Designing a nanobody against the toxin RelE

The target is the addiction module toxin RelE from the Parcubacteria group.

Target sequence: MPTLEKLLFKFNKEDRKILEYLISRIASPNWQSLNIKKLKGYQDIFRLRKGKIRIIFIKIGKNIRIINIERRKENTYNL

Starting nanobody, numbered sequentially along the chain: QVQLQESGGGLVQAGGSLRLSCAASGTSFSLLSQGWYRQAPGKEREFVATIFASGSTNYADSVKGRFTISRDNAKNTVYLQMNSLKPEDTAVYYCAVFTRDDENLGLIVPYWGQGTQVTVSS

A model of the two together, with the target as the first chain:
């Protein structure tokens, strides 16, 4: 299972600032104004969306385990 | 374990200023971020400001331009300078430290102070 450091390694400095903010918000008791959805069929697995960024995480009591961080490509980009 | 102690709260007139401090102590830890949250009576605890290990900062919209977060790494202390205070800023202010537990696959572990009361009179 990748560590949080390895998950963040593939993002540039500006994206890491956004991710650090989002992660600290996930770990707080209030998710107001965050786009978080509990994943169907799983206990305590959640997805946060912010623009192109998606964070998959597990809530373990008050603690948070980040499972995956993804950046989606623009739909209009030429493949 | 990390222990947090807030100080600097109190009673102040609207338009006034306060400076909050949060000293962190305990065994060595991998820091992710430090921040301030607040809870007014009858409300849930809400985000105020955060400073990352990188030194970058983020603020709630309601406090931008009035509050400034900073950190003294040598003292392991974070500060919140609160200017142009409004009655709506009245709350218990909590310091938070978010750590990374490298022995547990980078599990994020939040630590909270006991809070310091800020009361802004009109």
């Amino acid at each position: 299972m990748p560590t949080l450091e390895k998950l963040l390694f593939k993002f540039n400095k500006e994206d890491r600032k956004i991710l650090e903010y989002l992660i600290s918000r996930i770990a707080s008791p209030n998710w107001q104004s965050l786009n978080i959805k509990k994943l169907k069929g799983y206990q305590d697995i959640f997805r946060l969306r912010k623009g192109k960024i998606r964070i998959i995480f597990i809530k373990i009591g008050k603690n948070i385990r980040i499972i995956n961080i993804e950046r989606r490509k623009e739909n209009t980009y030429n493949l | 374990q990390v222990q947090l102690q807030e100080s600097g709260g109190g009673l102040v007139q609207a338009g006034g200023s306060l400076r909050l401090s949060c000293a962190a102590s305990g065994t060595s830890f991998s820091l992710l971020s430090q921040g301030w949250y607040r809870q007014a009576p009858g409300k849930e605890r809400e985000f105020v400001a955060t400073i990352f290990a990188s030194g970058s900062t983020n603020y709630a919209d309601s406090v931008k331009g009035r509050f400034t977060i900073s950190r003294d790494n040598a003292k392991n202390t974070v500060y919140l300078q609160m200017n142009s205070l409004k009655p709506e800023d009245t709350a218990v202010y909590y310091c938070a430290v978010f750590t990374r537990d490298d022995e547990n696959l980078g599990l994020i572990v939040p630590y909270w102070g006991q809070g310091t009361q800020v009361t802004v009179s009109s």

All structures and binding outcomes here are model predictions rather than measurements.

1. What happens when the starting nanobody takes p.Leu32Arg in CDR1, p.Phe52Trp in CDR2 and p.Gly106Tyr in CDR3? The combination is expected to help greatly and becomes the baseline. The binder's Phe52 rests against the target's Glu20, whereas the broader tryptophan also reaches Leu4, Glu5, Leu8 and Ile23. Gly106 only grazes the target's Leu4, while tyrosine lies against Thr3, Leu4, Leu7 and Ile66 and forms a backbone hydrogen bond with Ile66. Arg32 gives up leucine's contact with the target's Leu4 and finds no lasting partner. Covering hydrophobic surface with larger rings is a plausible explanation, but the pose also shifts, and no mutation can take sole credit.

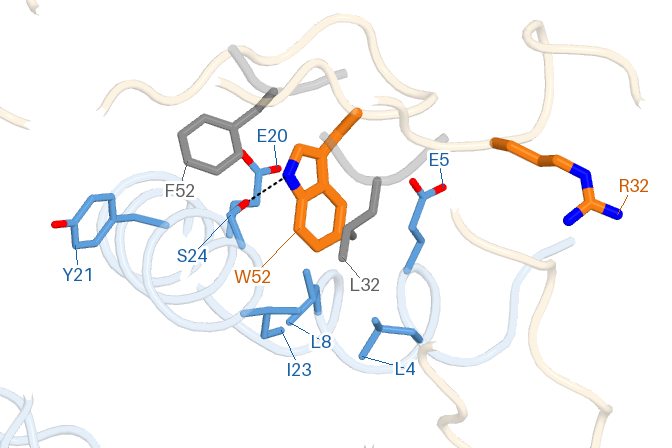
The mutations p.Phe52Trp and p.Leu32Arg are shown with target residues including Leu4, Leu8, Glu20 and Ile23, with old side chains gray, new ones orange and the target's residues blue. Only one of the repeated predictions is pictured each time, with dashes for its possible hydrogen bonds; the text goes by what most predictions agree on, which may be fewer bonds.

2. How does p.Tyr106Asp in CDR3 fare? It is expected to hurt, so the baseline stands. Aspartate forms a salt bridge with the target's Arg65, but loses tyrosine's contacts with Thr3, Leu4, Leu7 and Ile66, including the backbone bond. CDR2 also loses contacts with the target's Glu5 and Lys17. A charge pair seems a poor trade for a ring covering nonpolar surface.

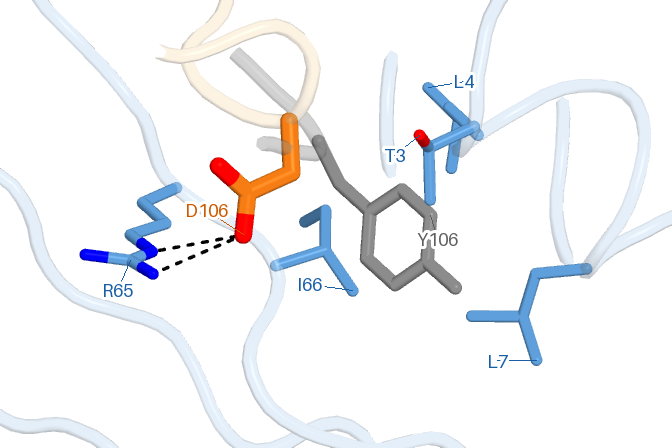
The mutation p.Tyr106Asp is shown with the target's Thr3, Leu4, Leu7, Arg65 and Ile66.

3. What do p.Ser54Asn and p.Tyr59Pro do in CDR2? The pair is expected to hurt badly and is dropped. In the baseline, Ser54 brushes the target's Glu5 and Glu20, and Tyr59 brushes its Tyr21. The candidate cannot be placed reliably, and those faint contacts do not explain the loss. Proline may disturb the nanobody's own backbone, though its effect is not isolated.

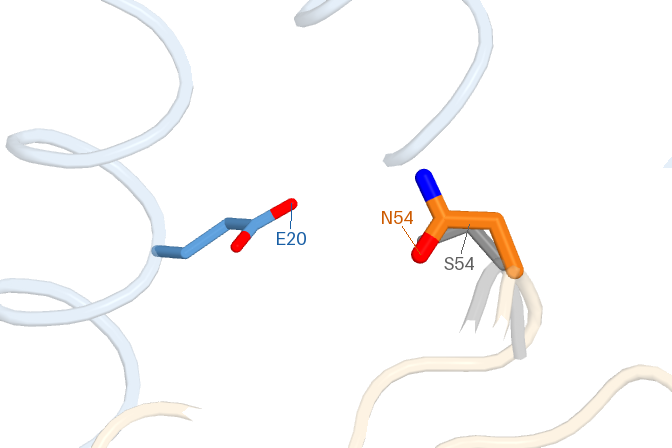
The mutation p.Ser54Asn is shown near the target's Glu20, with the candidate laid onto the baseline's pose.

4. What follows from p.Tyr106Glu in CDR3? The change is expected to hurt, and tyrosine stays. Glutamate only skims the target's Ile64, Arg65 and Ile66, losing tyrosine's contacts with the first helix and its backbone bond to Ile66. CDR2 again lets go of the target's Glu5. Both acids fall short, which suggests that this site prefers a large, uncharged side chain.

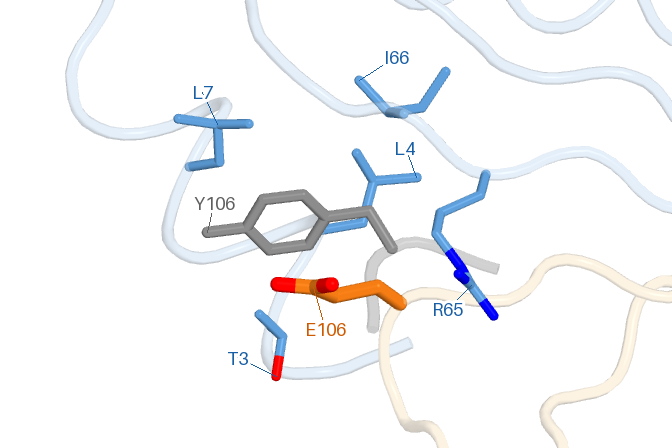
The mutation p.Tyr106Glu is shown with the target's Thr3, Leu4, Leu7, Arg65 and Ile66.

5. How does a candidate with p.Ser54Val and p.Ser56Ala in CDR2 and p.Phe98Leu in CDR3 compare? It is expected to hurt severely and is set aside. Val54 reaches the target's Phe9, and Leu98 keeps phenylalanine's contact with Ala27. Alanine, however, cannot make Ser56's hydrogen bonds to the target's Lys17 and Glu20, and framework contacts with the target's Pro29 and Asn30 disappear. Removing hydroxyls beside charged residues may be the cost, but the mutations are not separated.

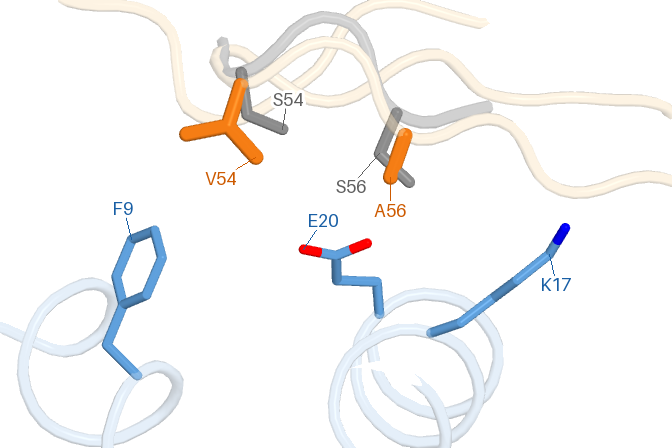
The mutations p.Ser54Val and p.Ser56Ala are shown with the target's Phe9, Lys17 and Glu20.

6. What comes of p.Ser33Tyr in CDR1 with p.Thr50Arg and p.Asn58Tyr in CDR2? Together they are expected to hurt a great deal, leaving the baseline in place. There, Ser33 is marginally in contact with the target's Glu5, Thr50 hydrogen-bonds to Ser24, and Asn58 bonds to Glu20 while touching Tyr21. The candidate has no dependable pose. All the replacements are bulkier, so crowding is possible, but its source cannot be identified.

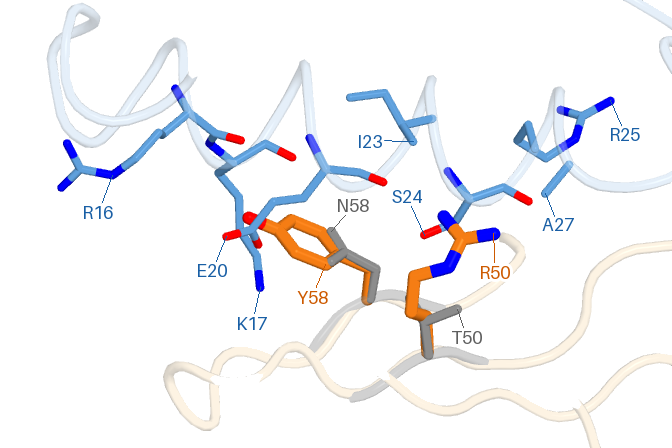
The mutations p.Asn58Tyr and p.Thr50Arg are laid onto the baseline's pose, near target residues including Lys17, Glu20, Ser24 and Arg25.

7. What about p.Ser56Lys in CDR2 with p.Asp101Ser and p.Leu107Ala in CDR3? This set is expected to hurt badly and is not kept. In the baseline, Ser56 bonds to the target's Lys17 and Glu20, Leu107 leans on its Asn63, and Asp101 has no regular partner. The candidate's placement is too uncertain to give new contacts. Lysine might be repelled by the target's Arg16 and Lys17, but that is conjecture.

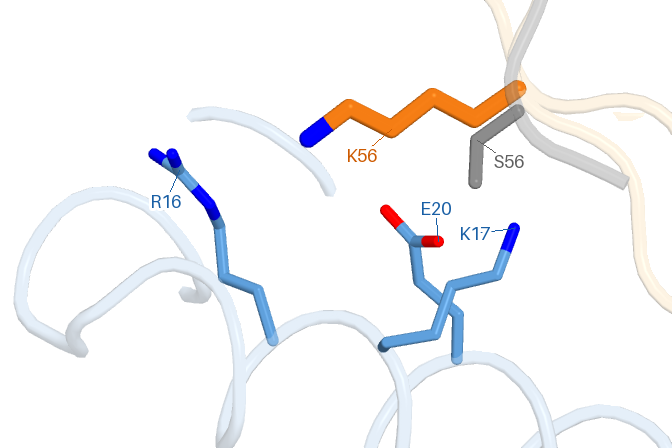
The mutation p.Ser56Lys is shown with the target's Arg16, Lys17 and Glu20.

8. What is the effect of p.Thr50Val in CDR2? Alone, it is expected to hurt greatly, so threonine remains. Valine has nearly the same shape and still touches the target's Ser24, but has no hydroxyl to bond with it. Hydrogen bonds from the binder's Arg45, Ser56 and Asn58 to the target's Asn30, Lys17 and Glu20, respectively, vanish too. The threonine hydroxyl probably helps hold this whole face in position.

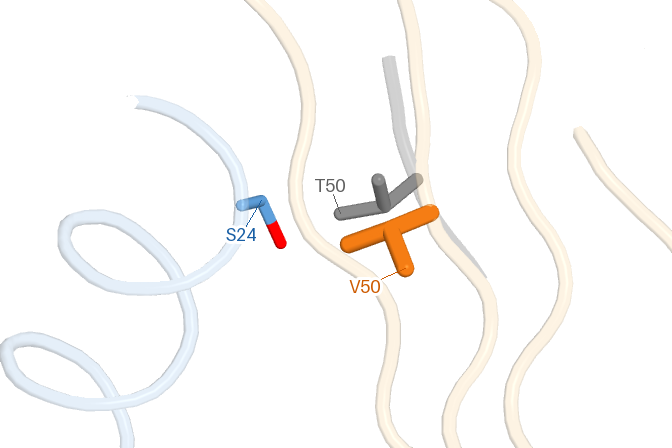
The mutation p.Thr50Val is shown with the target's Ser24.

9. Where do p.Trp52Lys and p.Tyr59Val in CDR2, with p.Glu103Val in CDR3, leave the design? They are expected to hurt heavily and are discarded. In the baseline, Trp52 spans the target's Leu4, Glu5, Leu8, Glu20 and Ile23, while Tyr59 and Glu103 make little or no contact. No trustworthy pose emerges for the candidate. Replacing the broad ring with a flexible, charged chain is the likeliest cause, though this is unproven.

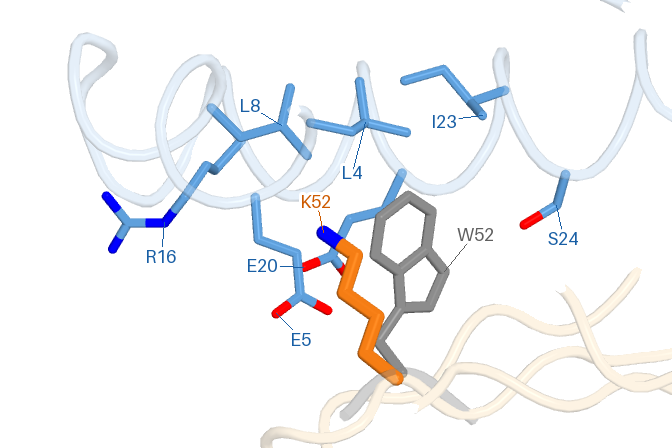
The mutation p.Trp52Lys is laid onto the baseline's pose, near target residues including Leu4, Leu8, Glu20 and Ile23.

10. How does p.Ser56Asn in CDR2 fare? It is expected to help, and the candidate becomes the baseline. Asparagine loses serine's bond to the target's Lys17, but keeps the one to Glu20 and fits more closely against that residue. CDR1 gains contacts with the target's Met1, Pro2 and Glu5, while the binder's Arg45, Ala53 and Asn58 lose hydrogen bonds. A slightly larger neutral donor may suit Glu20, although these mixed changes leave the reason uncertain.

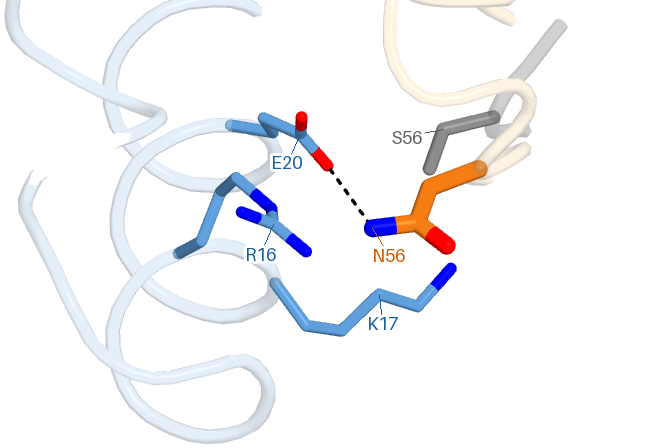
The mutation p.Ser56Asn is shown with the target's Arg16, Lys17 and Glu20.

11. What do p.Ala53Ile and p.Asn58Phe in CDR2 do alongside p.Arg100Glu in CDR3? The trio is expected to help and is carried forward. Ile53 keeps alanine's contact with the target's Glu5, and Phe58 extends asparagine's contact with Tyr21 to Lys17 and Glu20. Arg100 hardly reaches the target's Pro2, but glutamate sits against Pro2, Thr3 and Leu4 and bonds to the backbone of the latter two. The start of a helix exposes backbone NH groups, which suit a carboxylate. This capping and the added ring may both contribute, even as CDR1 loses its recent contacts.

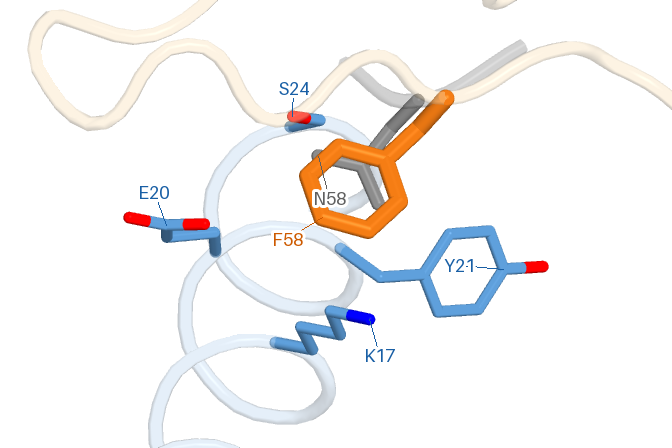
The mutation p.Asn58Phe is shown with the target's Lys17, Glu20, Tyr21 and Ser24.

12. What results from p.Thr50Arg and p.Trp52Phe in CDR2 with p.Tyr106Pro in CDR3? The combination is expected to hurt severely, and the baseline holds. There, Thr50 and Trp52 both bond to the target's Ser24, and Tyr106 pairs with the backbone of its Ile66. The candidate has no reliable placement. Phenylalanine lacks tryptophan's ring NH, proline lacks a backbone NH, and arginine is much longer than threonine, so any of them could be responsible.

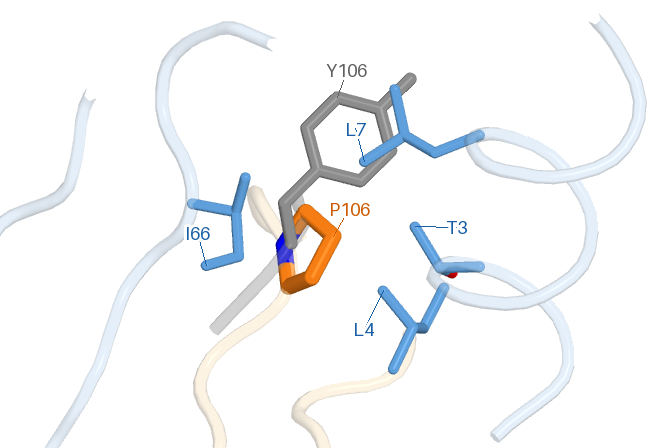
The mutation p.Tyr106Pro is shown with the target's Thr3, Leu4, Leu7 and Ile66.

13. What does p.Phe98Leu in CDR3 do by itself? It is expected to make little difference, so phenylalanine stays. Leucine preserves the contact with the target's Ala27 and adds Ile23, suggesting that either hydrophobic side chain fits. This points toward the serine replacements as the trouble in candidate 5, although the baseline has since changed.

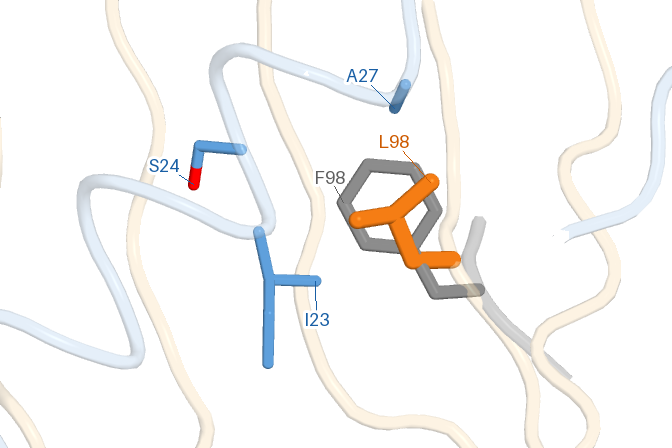
The mutation p.Phe98Leu is shown with the target's Ile23, Ser24 and Ala27.

14. How do p.Arg32Leu in CDR1 and p.Leu105Pro in CDR3 compare with the baseline? They are expected to help, and both are adopted. Arg32 only brushes the target's Pro2, whereas the restored leucine settles against Pro2 and Leu4. Pro105 keeps leucine's contact with the target's Thr3 but loses a backbone bond to Arg65. The binder's Ser30 and Ile53 also reach Pro2. Better nonpolar coverage or a stiffer CDR3 could explain the gain, and Arg32 may simply have been a passenger in candidate 1.

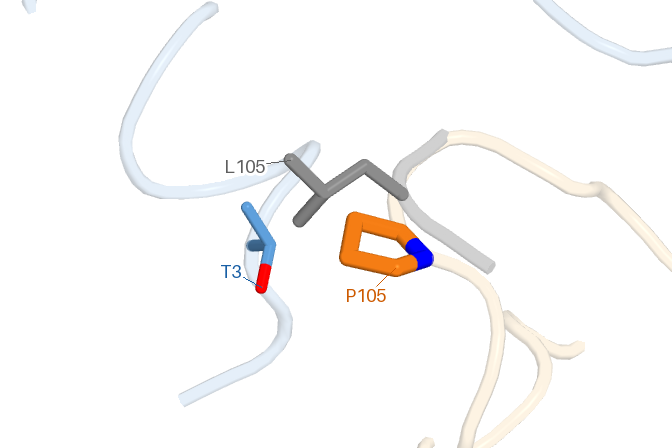
The mutation p.Leu105Pro is shown with the target's Thr3.

15. What is the result of p.Leu107Thr in CDR3? It is expected neither to help nor to hurt appreciably, and leucine is retained. Leucine lies along the target's Arg65, while threonine only grazes Asn63, Ile64 and Arg65. CDR1 loses contacts with the target's Pro2 and Leu4, but the binder's Tyr106 and Ile108 gain Pro2 and Ile23, respectively. The side chain at 107 appears to matter little.

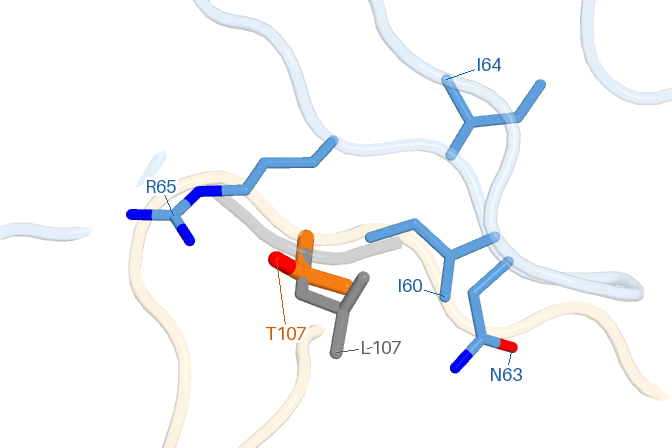
The mutation p.Leu107Thr is shown with the target's Ile60, Asn63, Ile64 and Arg65.

16. What happens with p.Ile108Leu and p.Val109His in CDR3? The pair is expected to hurt, so the baseline is unchanged. Leu108 keeps the contact and backbone bond with the target's Ile64 but loses isoleucine's reach to Leu4 and Ile66. His109 replaces valine's packing against the target's Asn63 with a hydrogen bond. The binder's Glu100 gains a backbone bond to the target's Glu5 but also nears its like charge. Poorer hydrophobic fit or that repulsion may account for the loss.

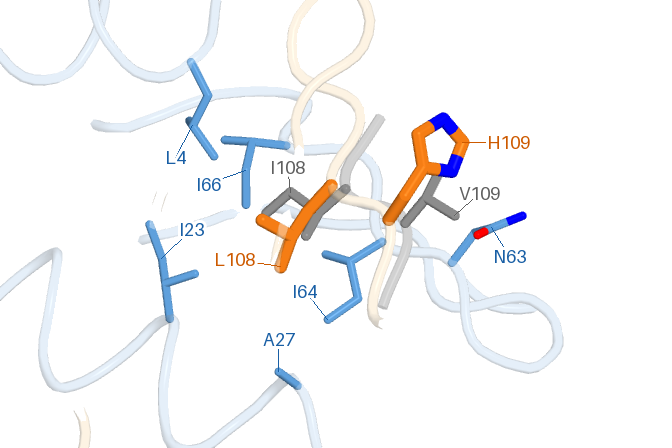
The mutations p.Ile108Leu and p.Val109His are shown with target residues including Leu4, Asn63, Ile64 and Ile66.

Candidate 14 is the best design overall, with a confidently modelled interface and far better predicted binding than the start. It carries p.Phe52Trp, p.Ala53Ile, p.Ser56Asn, p.Asn58Phe, p.Arg100Glu, p.Leu105Pro and p.Gly106Tyr, with position 32 back to leucine.

Final sequence: QVQLQESGGGLVQAGGSLRLSCAASGTSFSLLSQGWYRQAPGKEREFVATIWISGNTFYADSVKGRFTISRDNAKNTVYLQMNSLKPEDTAVYYCAVFTEDDENPYLIVPYWGQGTQVTVSS

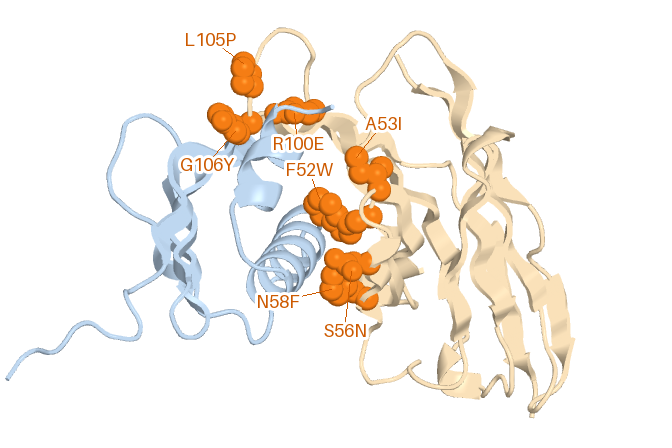
The final complex is shown with the target pale blue, the binder pale orange and the side chains that differ from the start as orange spheres.

The predictions favor a binder that covers the target's Leu4, Leu7, Ile64 and Ile66 with Tyr106 and Ile108, whose backbones pair with the target's strand. Along the helix bearing the target's Glu20 and Ser24, they favor a small hydroxyl side chain at binder position 50 and a neutral hydrogen-bond donor such as asparagine at 56. With less certainty, because these arrived in combinations, they favor broad rings at 52 and 58, an acid at 100 capping the target's first helix, and nonpolar residues at 32, 53 and 105 around its Pro2 and Thr3.

Binder position 98 accepts phenylalanine or leucine, and 107 accepts leucine or threonine. The clearest things to avoid are removing the hydroxyl at 50 and putting an acid at 106, even one that forms a salt bridge. Arginine at 50, lysine at 52 or 56, and replacements of Tyr59 appear only in combinations with much poorer predicted binding, so they warrant caution.